Scientist: The target, from Paramuricea clavata, is epidermal growth factor receptor substrate 15-like 1, or possibly one domain of it: MAVSNTTTSLSQLSSGHSALYDNYWRQADVTGSGQLGAEDAARFLKRSSLSDSVLHEIWKLANPLGKSHLDKQGFYVALRLIANAQNGKEVSLLHIASPGPAPNLGEMKISSAVPPLAGDSMGWLIQVSPIYS

The starting binder is this nanobody: QVQLQESGGGLVQPGGSLRLSCAASGSISNFFLVGWYRQAPGKQREPVAISNSGGNAYYAEPVKGRFTISRDNAQNKVYLQMNSLKPEDTAVYYCWLLKQGLIPDSWGQGTQVTVSS

Backbone model:
């Protein structure tokens, strides 16, 4: 089976923070399926503490075909946009190939408690996602 | 690997127009992003315009309203229509692709755009 060379893409997107990006991906993709459903993505990206409106824009940019899921590359695009937004930069694909700061969505949690899925963490996704609207 | 070839540059007076073309050796319908970057003498390469697979386009502030990115999936080409050109648009222009699973690790030679009176 031919395997796409996603490692090069992920390396450029992660901009020198590849271990952090991969750690966040593994936290988000709890089933290991390689496909991150919209509910799980919404919950994880809310950890950024960005507003719902900013997260709506990031989701649209990272998921331009409106799919019900993200693959690892789309998730890395979302993380790049989050890092820019957290550092006061415009949420835009224009700088996605340039060096950039690390995103902050917290550290790996030791799982003795499951974070609650709050309605506010889903509201921004429902407004822009066909599967939830 | 996908090969890219830029063309359509040249010398133009301020206020003039040029259309850049980027020919890809393979299908561009699967590209997550396609776009244009430029590099002026003595400056770092900077983004100009990017189009995602959903058809949305994004532009650097200095070119908004003057430049239009488009793609022709049937001919595997990406275009940059540049109108109302200014001397500060003088640069070598490069096309760039983010393909699912593959990213080129080098830039082509680009196409020179010179805006001079």
């Amino acid at each position: 089976m031919a395997v796409s060379n996603t490692t090069t893409s992920l390396s450029q997107l992660s901009s020198g923070h590849s271990a952090l990006y991969d750690n966040y991906w593994r936290q988000a993709d709890v089933t290991g399926s390689g496909q991150l459903g919209a509910e799980d993505a919404a919950r994880f990206l809310k950890r950024s503490s960005l507003s719902d409106s900013v997260l709506h824009e990031i989701w649209k940019l990272a998921n331009p075909l409106g799919k019900s899921h993200l693959d690892k590359q789309g998730f890395y695009v979302a993380l790049r946009l989050i890092a820019n937004a957290q550092n006061g930069k415009e949420v835009s694909l224009l700088h996605i190939a340039s060096p950039g700061p690390a995103p902050n969505l917290g550290e790996m949690k030791i799982s003795s408690a499951v974070p609650p899925l709050a309605g506010d963490s889903m509201g921004w996704l429902i407004q822009v996602s066909p599967i939830y609207s | 690997q996908v090969q890219l070839q830029e063309s359509g540059g040249g010398l133009v007076q301020p206020g003039g127009s040029l259309r850049l073309s980027c020919a890809a050796s393979g299908s561009i319908s699967n590209f997550f992003l396609v776009g244009w970057y430029r590099q002026a003498p003595g400056k770092q390469r900077e983004p100009v315009a990017i189009s995602n697979s959903g058809g949305n386009a994004y532009y650097a502030e200095p070119v908004k309203g003057r430049f239009t990115i488009s793609r022709d999936n049937a001919q595997n080409k990406v275009y940059l229509q540049m109108n109302s050109l200014k001397p500060e648009d003088t640069a070598v222009y490069y096309c760039w692709l983010l393909k699912q699973g593959l990213i080129p690790d080098s830039w082509g030679q680009g196409t020179q755009v010179t805006v001079s009176s």

Which site are we discussing?

Colleague: The target's helices contribute L10, S11, L61, A62, Q73, Y76 and V77, and its loops add N5, Q12, L13, P64, L65, K67 and the stretch from L93 to S98. Numbering is sequential along each chain, with no antibody scheme. All the structures and effects here are model predictions, untested by experiment.

Each mutation goes into the best nanobody so far, the incumbent. For now that is the starting design, which has no reliably predicted position on the target.

Scientist: What happens to binding if we go with N52M, in CDR2?

Colleague: It is predicted to get weaker. Methionine replaces a small amide with a flexible, nonpolar chain, but neither version docks convincingly, so contacts can't explain the difference.

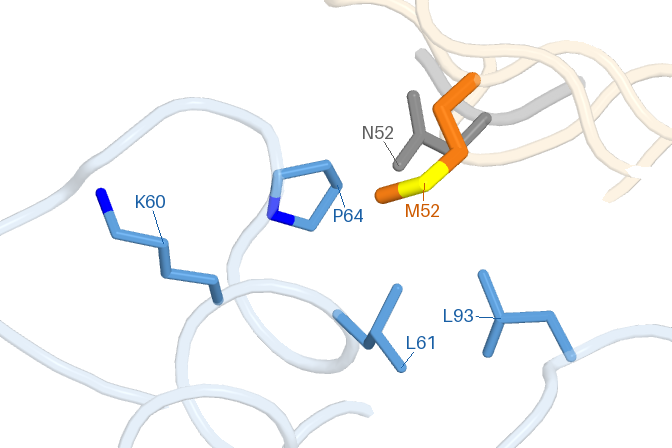
N52M near target L61, P64 and L93, with the old side chain in gray, the new one in orange and target residues in blue. Throughout, dashed lines are the polar contacts of just the one model drawn; a bond that most other predictions lack is treated as absent in the text.

Scientist: Before I put N52F on the order sheet, tell me: does it hurt binding?

Colleague: Yes, predicted binding suffers. An aromatic ring leaves the placement just as uncertain, and the incumbent keeps its asparagine.

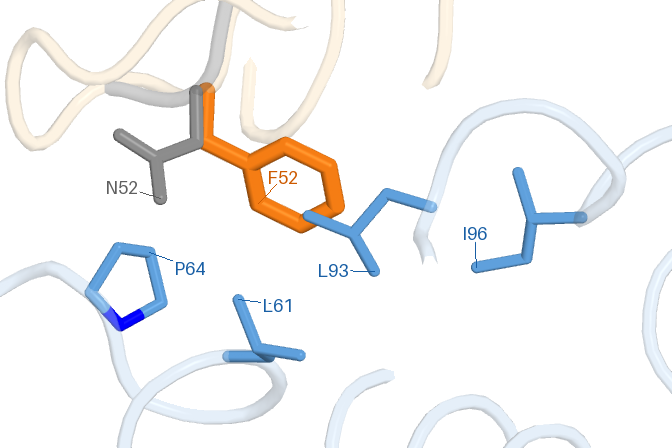
N52F with target L61, P64, L93 and I96.

Scientist: Classify the effect of L33R, in CDR1, as increased, decreased or unchanged binding.

Colleague: Decreased, in the prediction. A long, positively charged side chain replaces a hydrophobic one, and no dependable binding mode emerges.

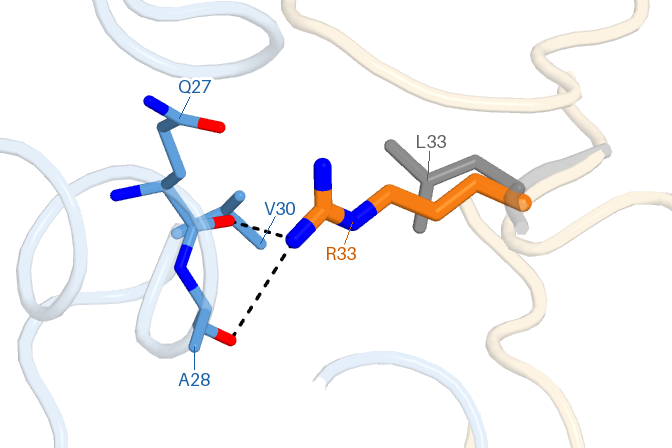
L33R with target Q27, A28 and V30, the old binder overlaid on the new pose.

Scientist: What happens with L33N?

Colleague: Modelled binding weakens, again with no settled pose. Both polar replacements trail leucine, which may mean this position prefers a nonpolar side chain.

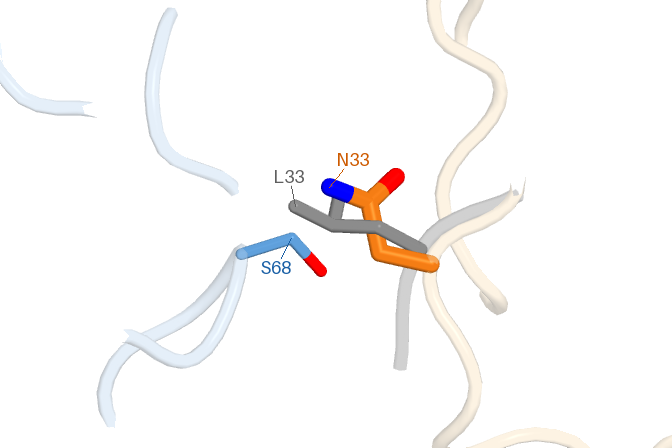
L33N with target S68, the old binder overlaid on the new pose.

Scientist: Would F32Q, also in CDR1, hurt?

Colleague: Yes, it is expected to. It trades an aromatic surface for an amide, though with both versions placed so uncertainly I can't point to a lost contact.

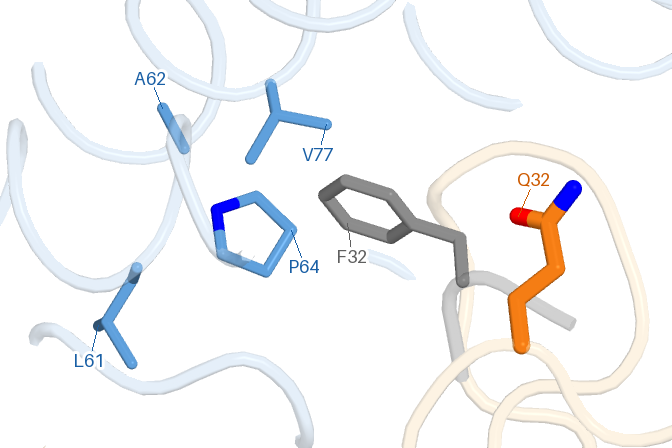
F32Q with target L61, A62, P64 and V77.

Scientist: How would you classify W96N, at the base of CDR3?

Colleague: Decreased predicted binding. Removing the large indole could affect either the interface or the nanobody's own packing, and the unresolved docking can't tell us which.

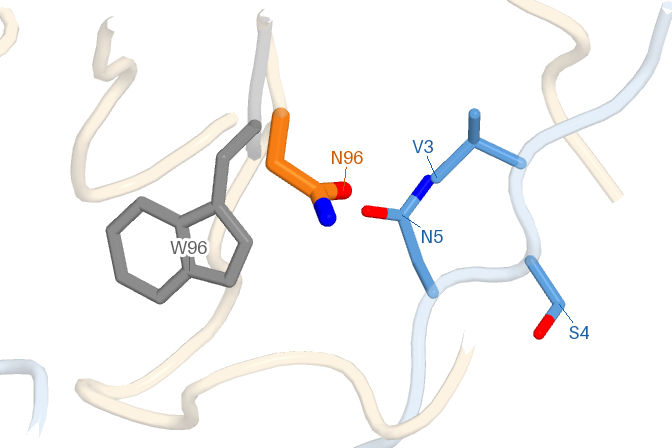
W96N with target V3, S4 and N5, the old binder overlaid on the new pose.

Scientist: And if we go with G101D, further into CDR3?

Colleague: Computed binding gets weaker. Aspartate adds charge and restricts the backbone more than glycine does, but there is still no trustworthy pose to interpret. The starting design remains the incumbent.

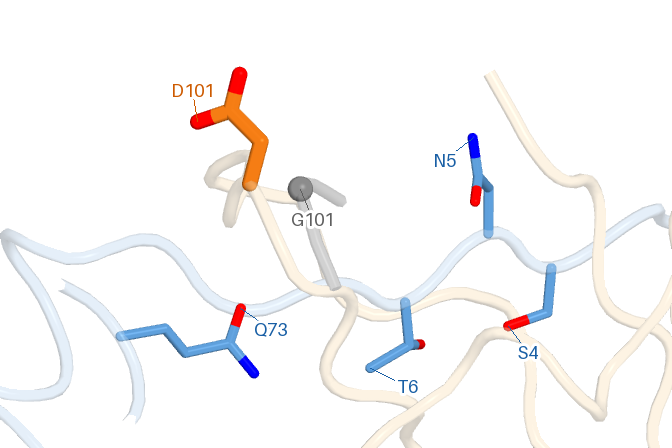
G101D with target S4, N5, T6 and Q73.

Scientist: Before I order P104S, in the same loop, does it hurt binding?

Colleague: No, it is predicted to help. The nanobody now has a credible pose, in which its S104 grazes target S9. That contact seems too slight to explain the gain. More plausibly, removing the proline ring lets CDR3 take a shape that suits the target. This mutant becomes the incumbent.

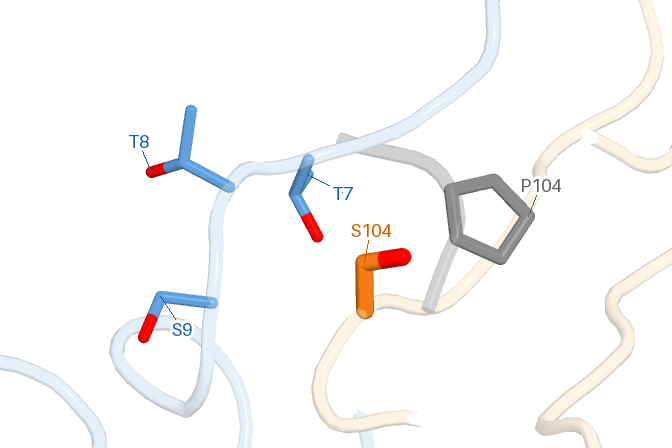
P104S with target T7, T8 and S9, the old binder overlaid on the new pose.

Scientist: Classify S53I, in CDR2.

Colleague: Predicted binding is increased. Serine only brushes target P64 and L65, whereas isoleucine rests against both. A branched hydrocarbon suits that proline and leucine, probably by covering their nonpolar surfaces. CDR3 contacts shift too: binder S104 settles against target T8, while binder I103 leaves target L10. The incumbent is now S53I+P104S.

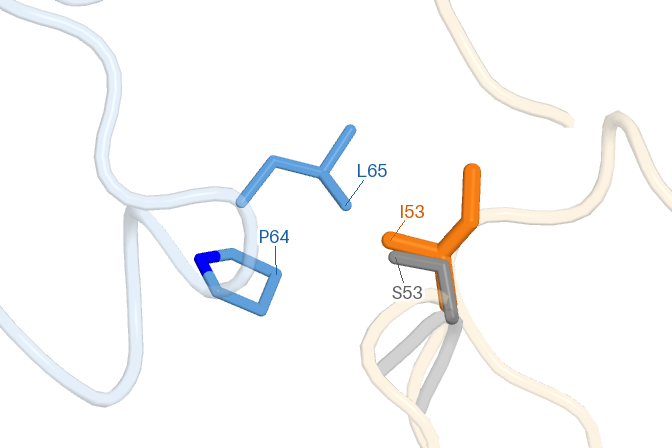
S53I with target P64 and L65.

Scientist: What happens if we go with L98N, in CDR3?

Colleague: Predicted binding gets much weaker. Binder L98 lies against target S9 and L13, and with asparagine there the whole pose becomes unreliable. The leucine-to-leucine contact may be an anchor that a shorter, polar side chain can't supply.

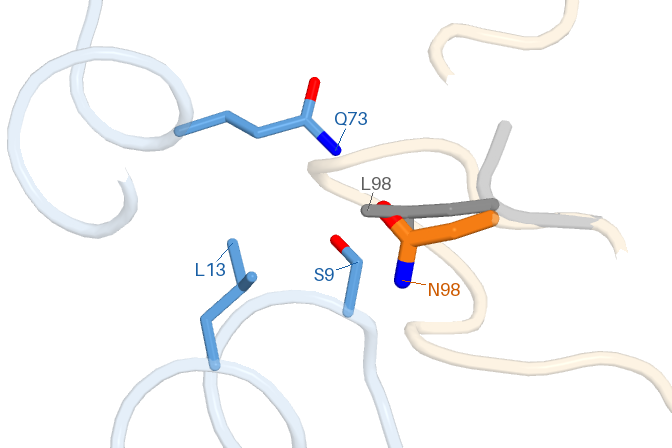
L98N overlaid on the earlier design's pose, with target S9, L13 and Q73.

Scientist: Does L98H hurt?

Colleague: Yes, modelled binding suffers badly, and the docking again loses definition. Histidine offers more bulk than asparagine, but it is flat and polar. Together these mutants suggest that target L13 needs an aliphatic partner, so the leucine stays.

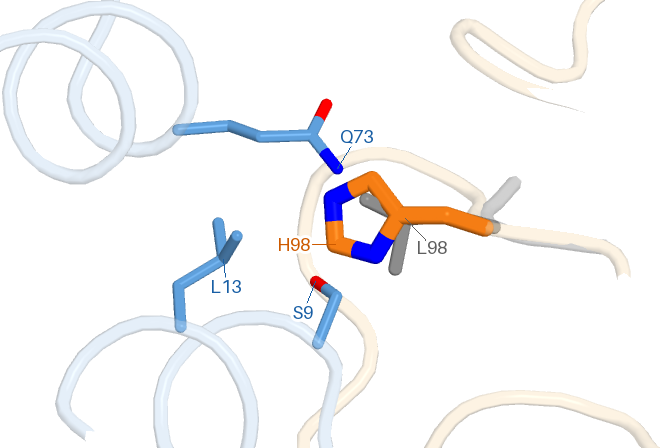
L98H overlaid on the earlier design's pose, with target S9, L13 and Q73.

Scientist: Classify L102Q, also in CDR3.

Colleague: Increased, by the prediction. The leucine makes only glancing contact with target S9. With glutamine, the backbone at 102 hydrogen-bonds to target Q73. Neighbouring binder I103 also gains a backbone-to-backbone hydrogen bond with target L13 and leans on target Y76. The new bonds use the binder's main chain, so I infer that glutamine helps by letting the loop seat differently. It joins the incumbent, giving S53I+L102Q+P104S.

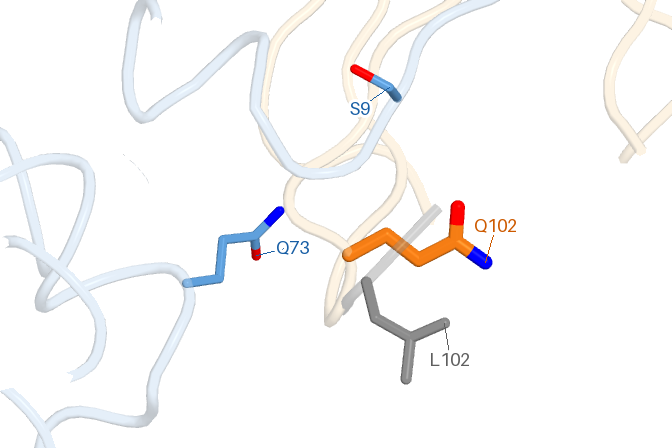
L102Q with target S9 and Q73.

Scientist: What does Y58W, in CDR2, do to binding?

Colleague: Nothing really; the prediction is roughly unchanged. Either ring covers target L61, L93 and L94, so tyrosine seems large enough for that hydrophobic patch. Binder P47 gains contact with target H95, while binder N52 loses contact with target P64. The incumbent keeps tyrosine.

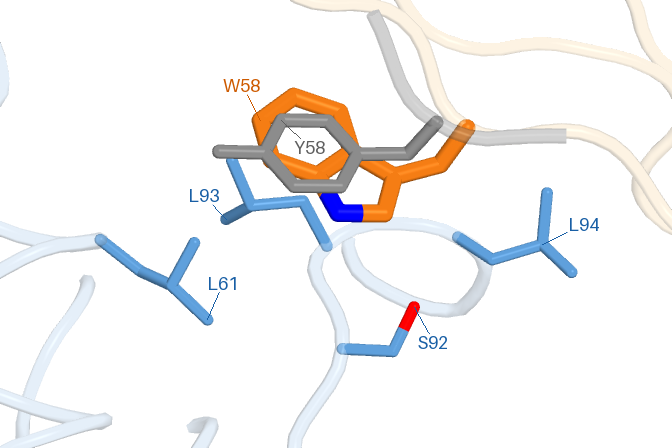
Y58W with target L61, S92, L93 and L94.

Scientist: Before I add D105E, in CDR3, to the order, does it hurt?

Colleague: Yes, predicted binding suffers. Aspartate just skims target Q12 and A97, while the longer glutamate presses against target S11 and Q12. Closer contact alone doesn't explain a loss. Perhaps the carboxylate gives up some water without finding a compensating partner. We don't carry it forward.

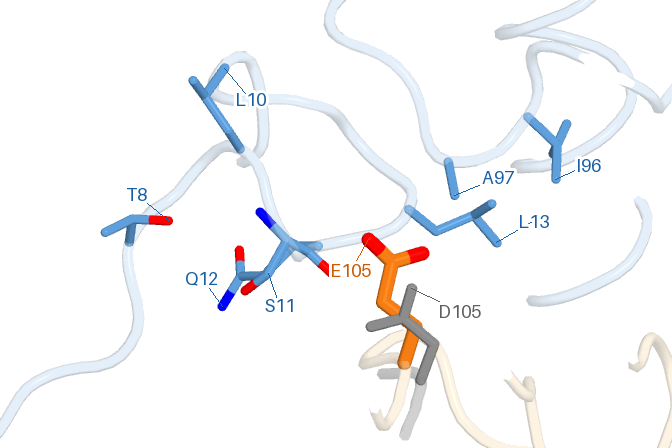
D105E with target S11, Q12, L13 and A97.

Scientist: Classify Q102F.

Colleague: Decreased, as modelled. Phenylalanine lies against target S9, L10 and Q73, but the backbone hydrogen bond from 102 to Q73 disappears. Both leucine and phenylalanine lack that bond and trail glutamine, suggesting that loop geometry matters more here than hydrophobic coverage. Q102 stays.

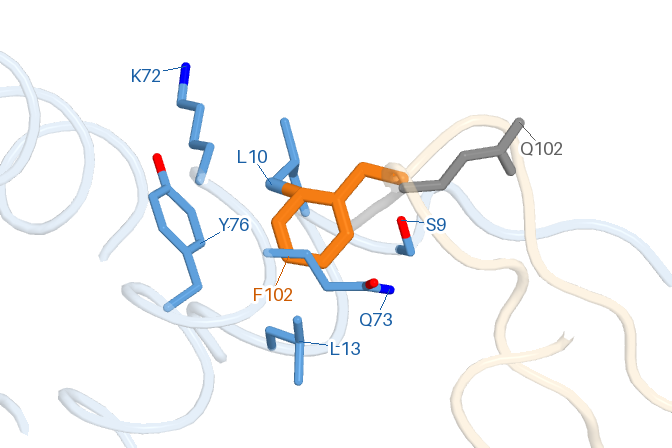
Q102F with target S9, L10 and Q73.

Scientist: What happens if we go with D105F?

Colleague: Predicted binding improves. Where aspartate had only light contact with target Q12 and A97, phenylalanine nestles against S11, Q12, L13 and A97, and its backbone hydrogen-bonds to the backbone of S11. An uncharged ring probably suits the nonpolar L13 and A97 better than either acid does.

In the framework, binder Y37 gains hydrogen bonds to the backbone and side chain of target S98, and binder P47 meets target H95. Binder N52 loses its contact with target P64. Those P47 and N52 shifts also accompany the neutral Y58W, so they are unlikely to explain the gain. D105F enters the incumbent.

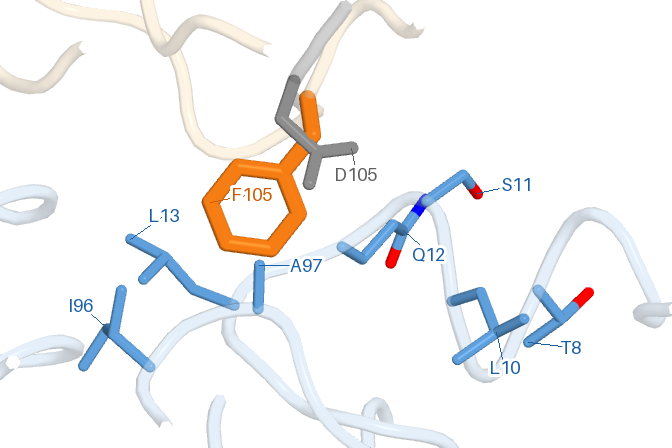
D105F with target S11, Q12, L13 and A97.

Scientist: Would ordering S104T hurt binding?

Colleague: No, it is predicted to be essentially neutral. In this incumbent, binder S104 only brushes target S11 and Q12, and threonine does the same. The extra methyl apparently finds little to do, so serine stays.

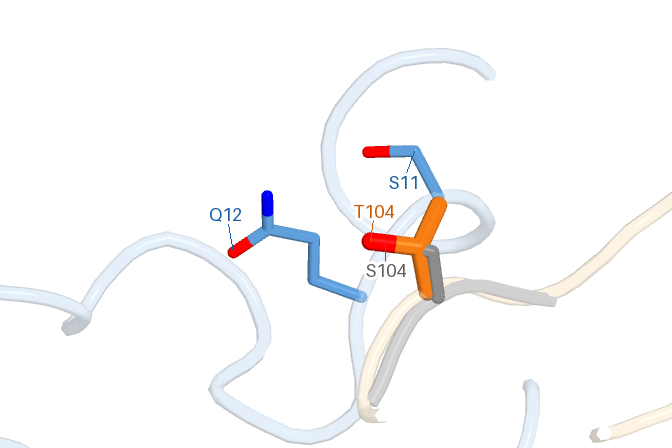
S104T with target S11 and Q12.

Scientist: Classify S104D.

Colleague: Unchanged, more or less, in the prediction. Aspartate replaces serine's light contacts with a hydrogen bond to target Q12, but water may compete for that bond and cancel the benefit. The similar results for serine, threonine and aspartate fit the idea that the earlier gain came from removing proline. The incumbent stands.

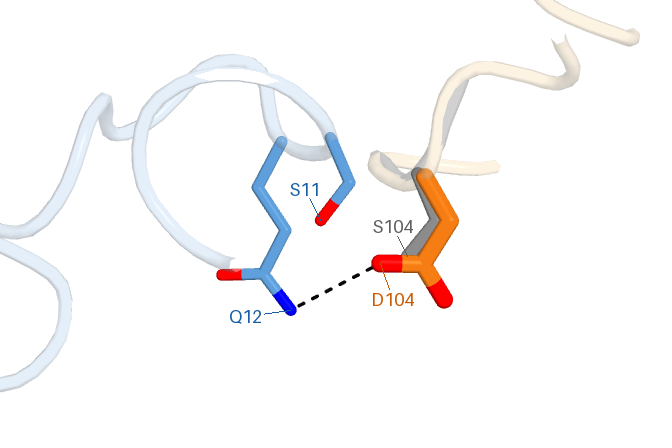
S104D with target S11 and Q12.

Scientist: Which design comes out best overall?

Colleague: S53I+L102Q+P104S+D105F. It is predicted to bind far better than the starting nanobody, and its interface is modelled with confidence.

Its sequence is: QVQLQESGGGLVQPGGSLRLSCAASGSISNFFLVGWYRQAPGKQREPVAISNIGGNAYYAEPVKGRFTISRDNAQNKVYLQMNSLKPEDTAVYYCWLLKQGQISFSWGQGTQVTVSS

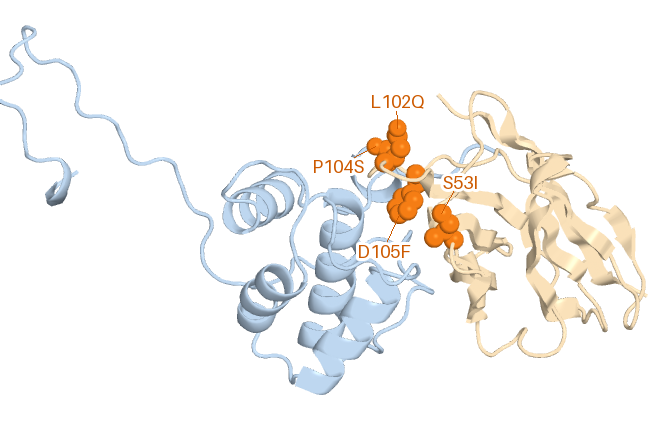
The final complex, with the target in pale blue, the binder in pale orange and the side chains that differ from the start as orange spheres.

Scientist: So what does this target want from a binder?

Colleague: The predictions favor a CDR3 that combines hydrophobic side chains with backbone hydrogen bonds. Binder L98, I103 and F105 gather around target L13, with I103 also reaching Y76 and F105 reaching A97. The backbones of binder K99, G101 and Q102 bond to target Q73, while those of I103 and F105 pair with the backbones of target L13 and S11. That argues for leucine at 98, glutamine at 102, an aromatic ring at 105 and a small polar residue at 104.

Beyond that loop, they favor nonpolar cover for the target's hydrophobic patches. Binder I53 sits on target P64 and L65, and binder F32 on P64 and Q73. Binder Y58, where tryptophan does about as well, covers target L61 and L93, and binder L33 and W96 meet target I96. The framework contributes hydrogen bonds from Y37 to target S98 and from W107 to the backbone of target L10, although no mutant tests those positions.

Above all, the predictions disfavor polar replacements at binder position 98. They also count against proline at 104, leucine or phenylalanine at 102, and acids at 105. More tentatively, since those comparisons lack reliable poses, they discourage polar substitutions at 32, 33 and 96, large hydrophobes at 52 and aspartate at 101.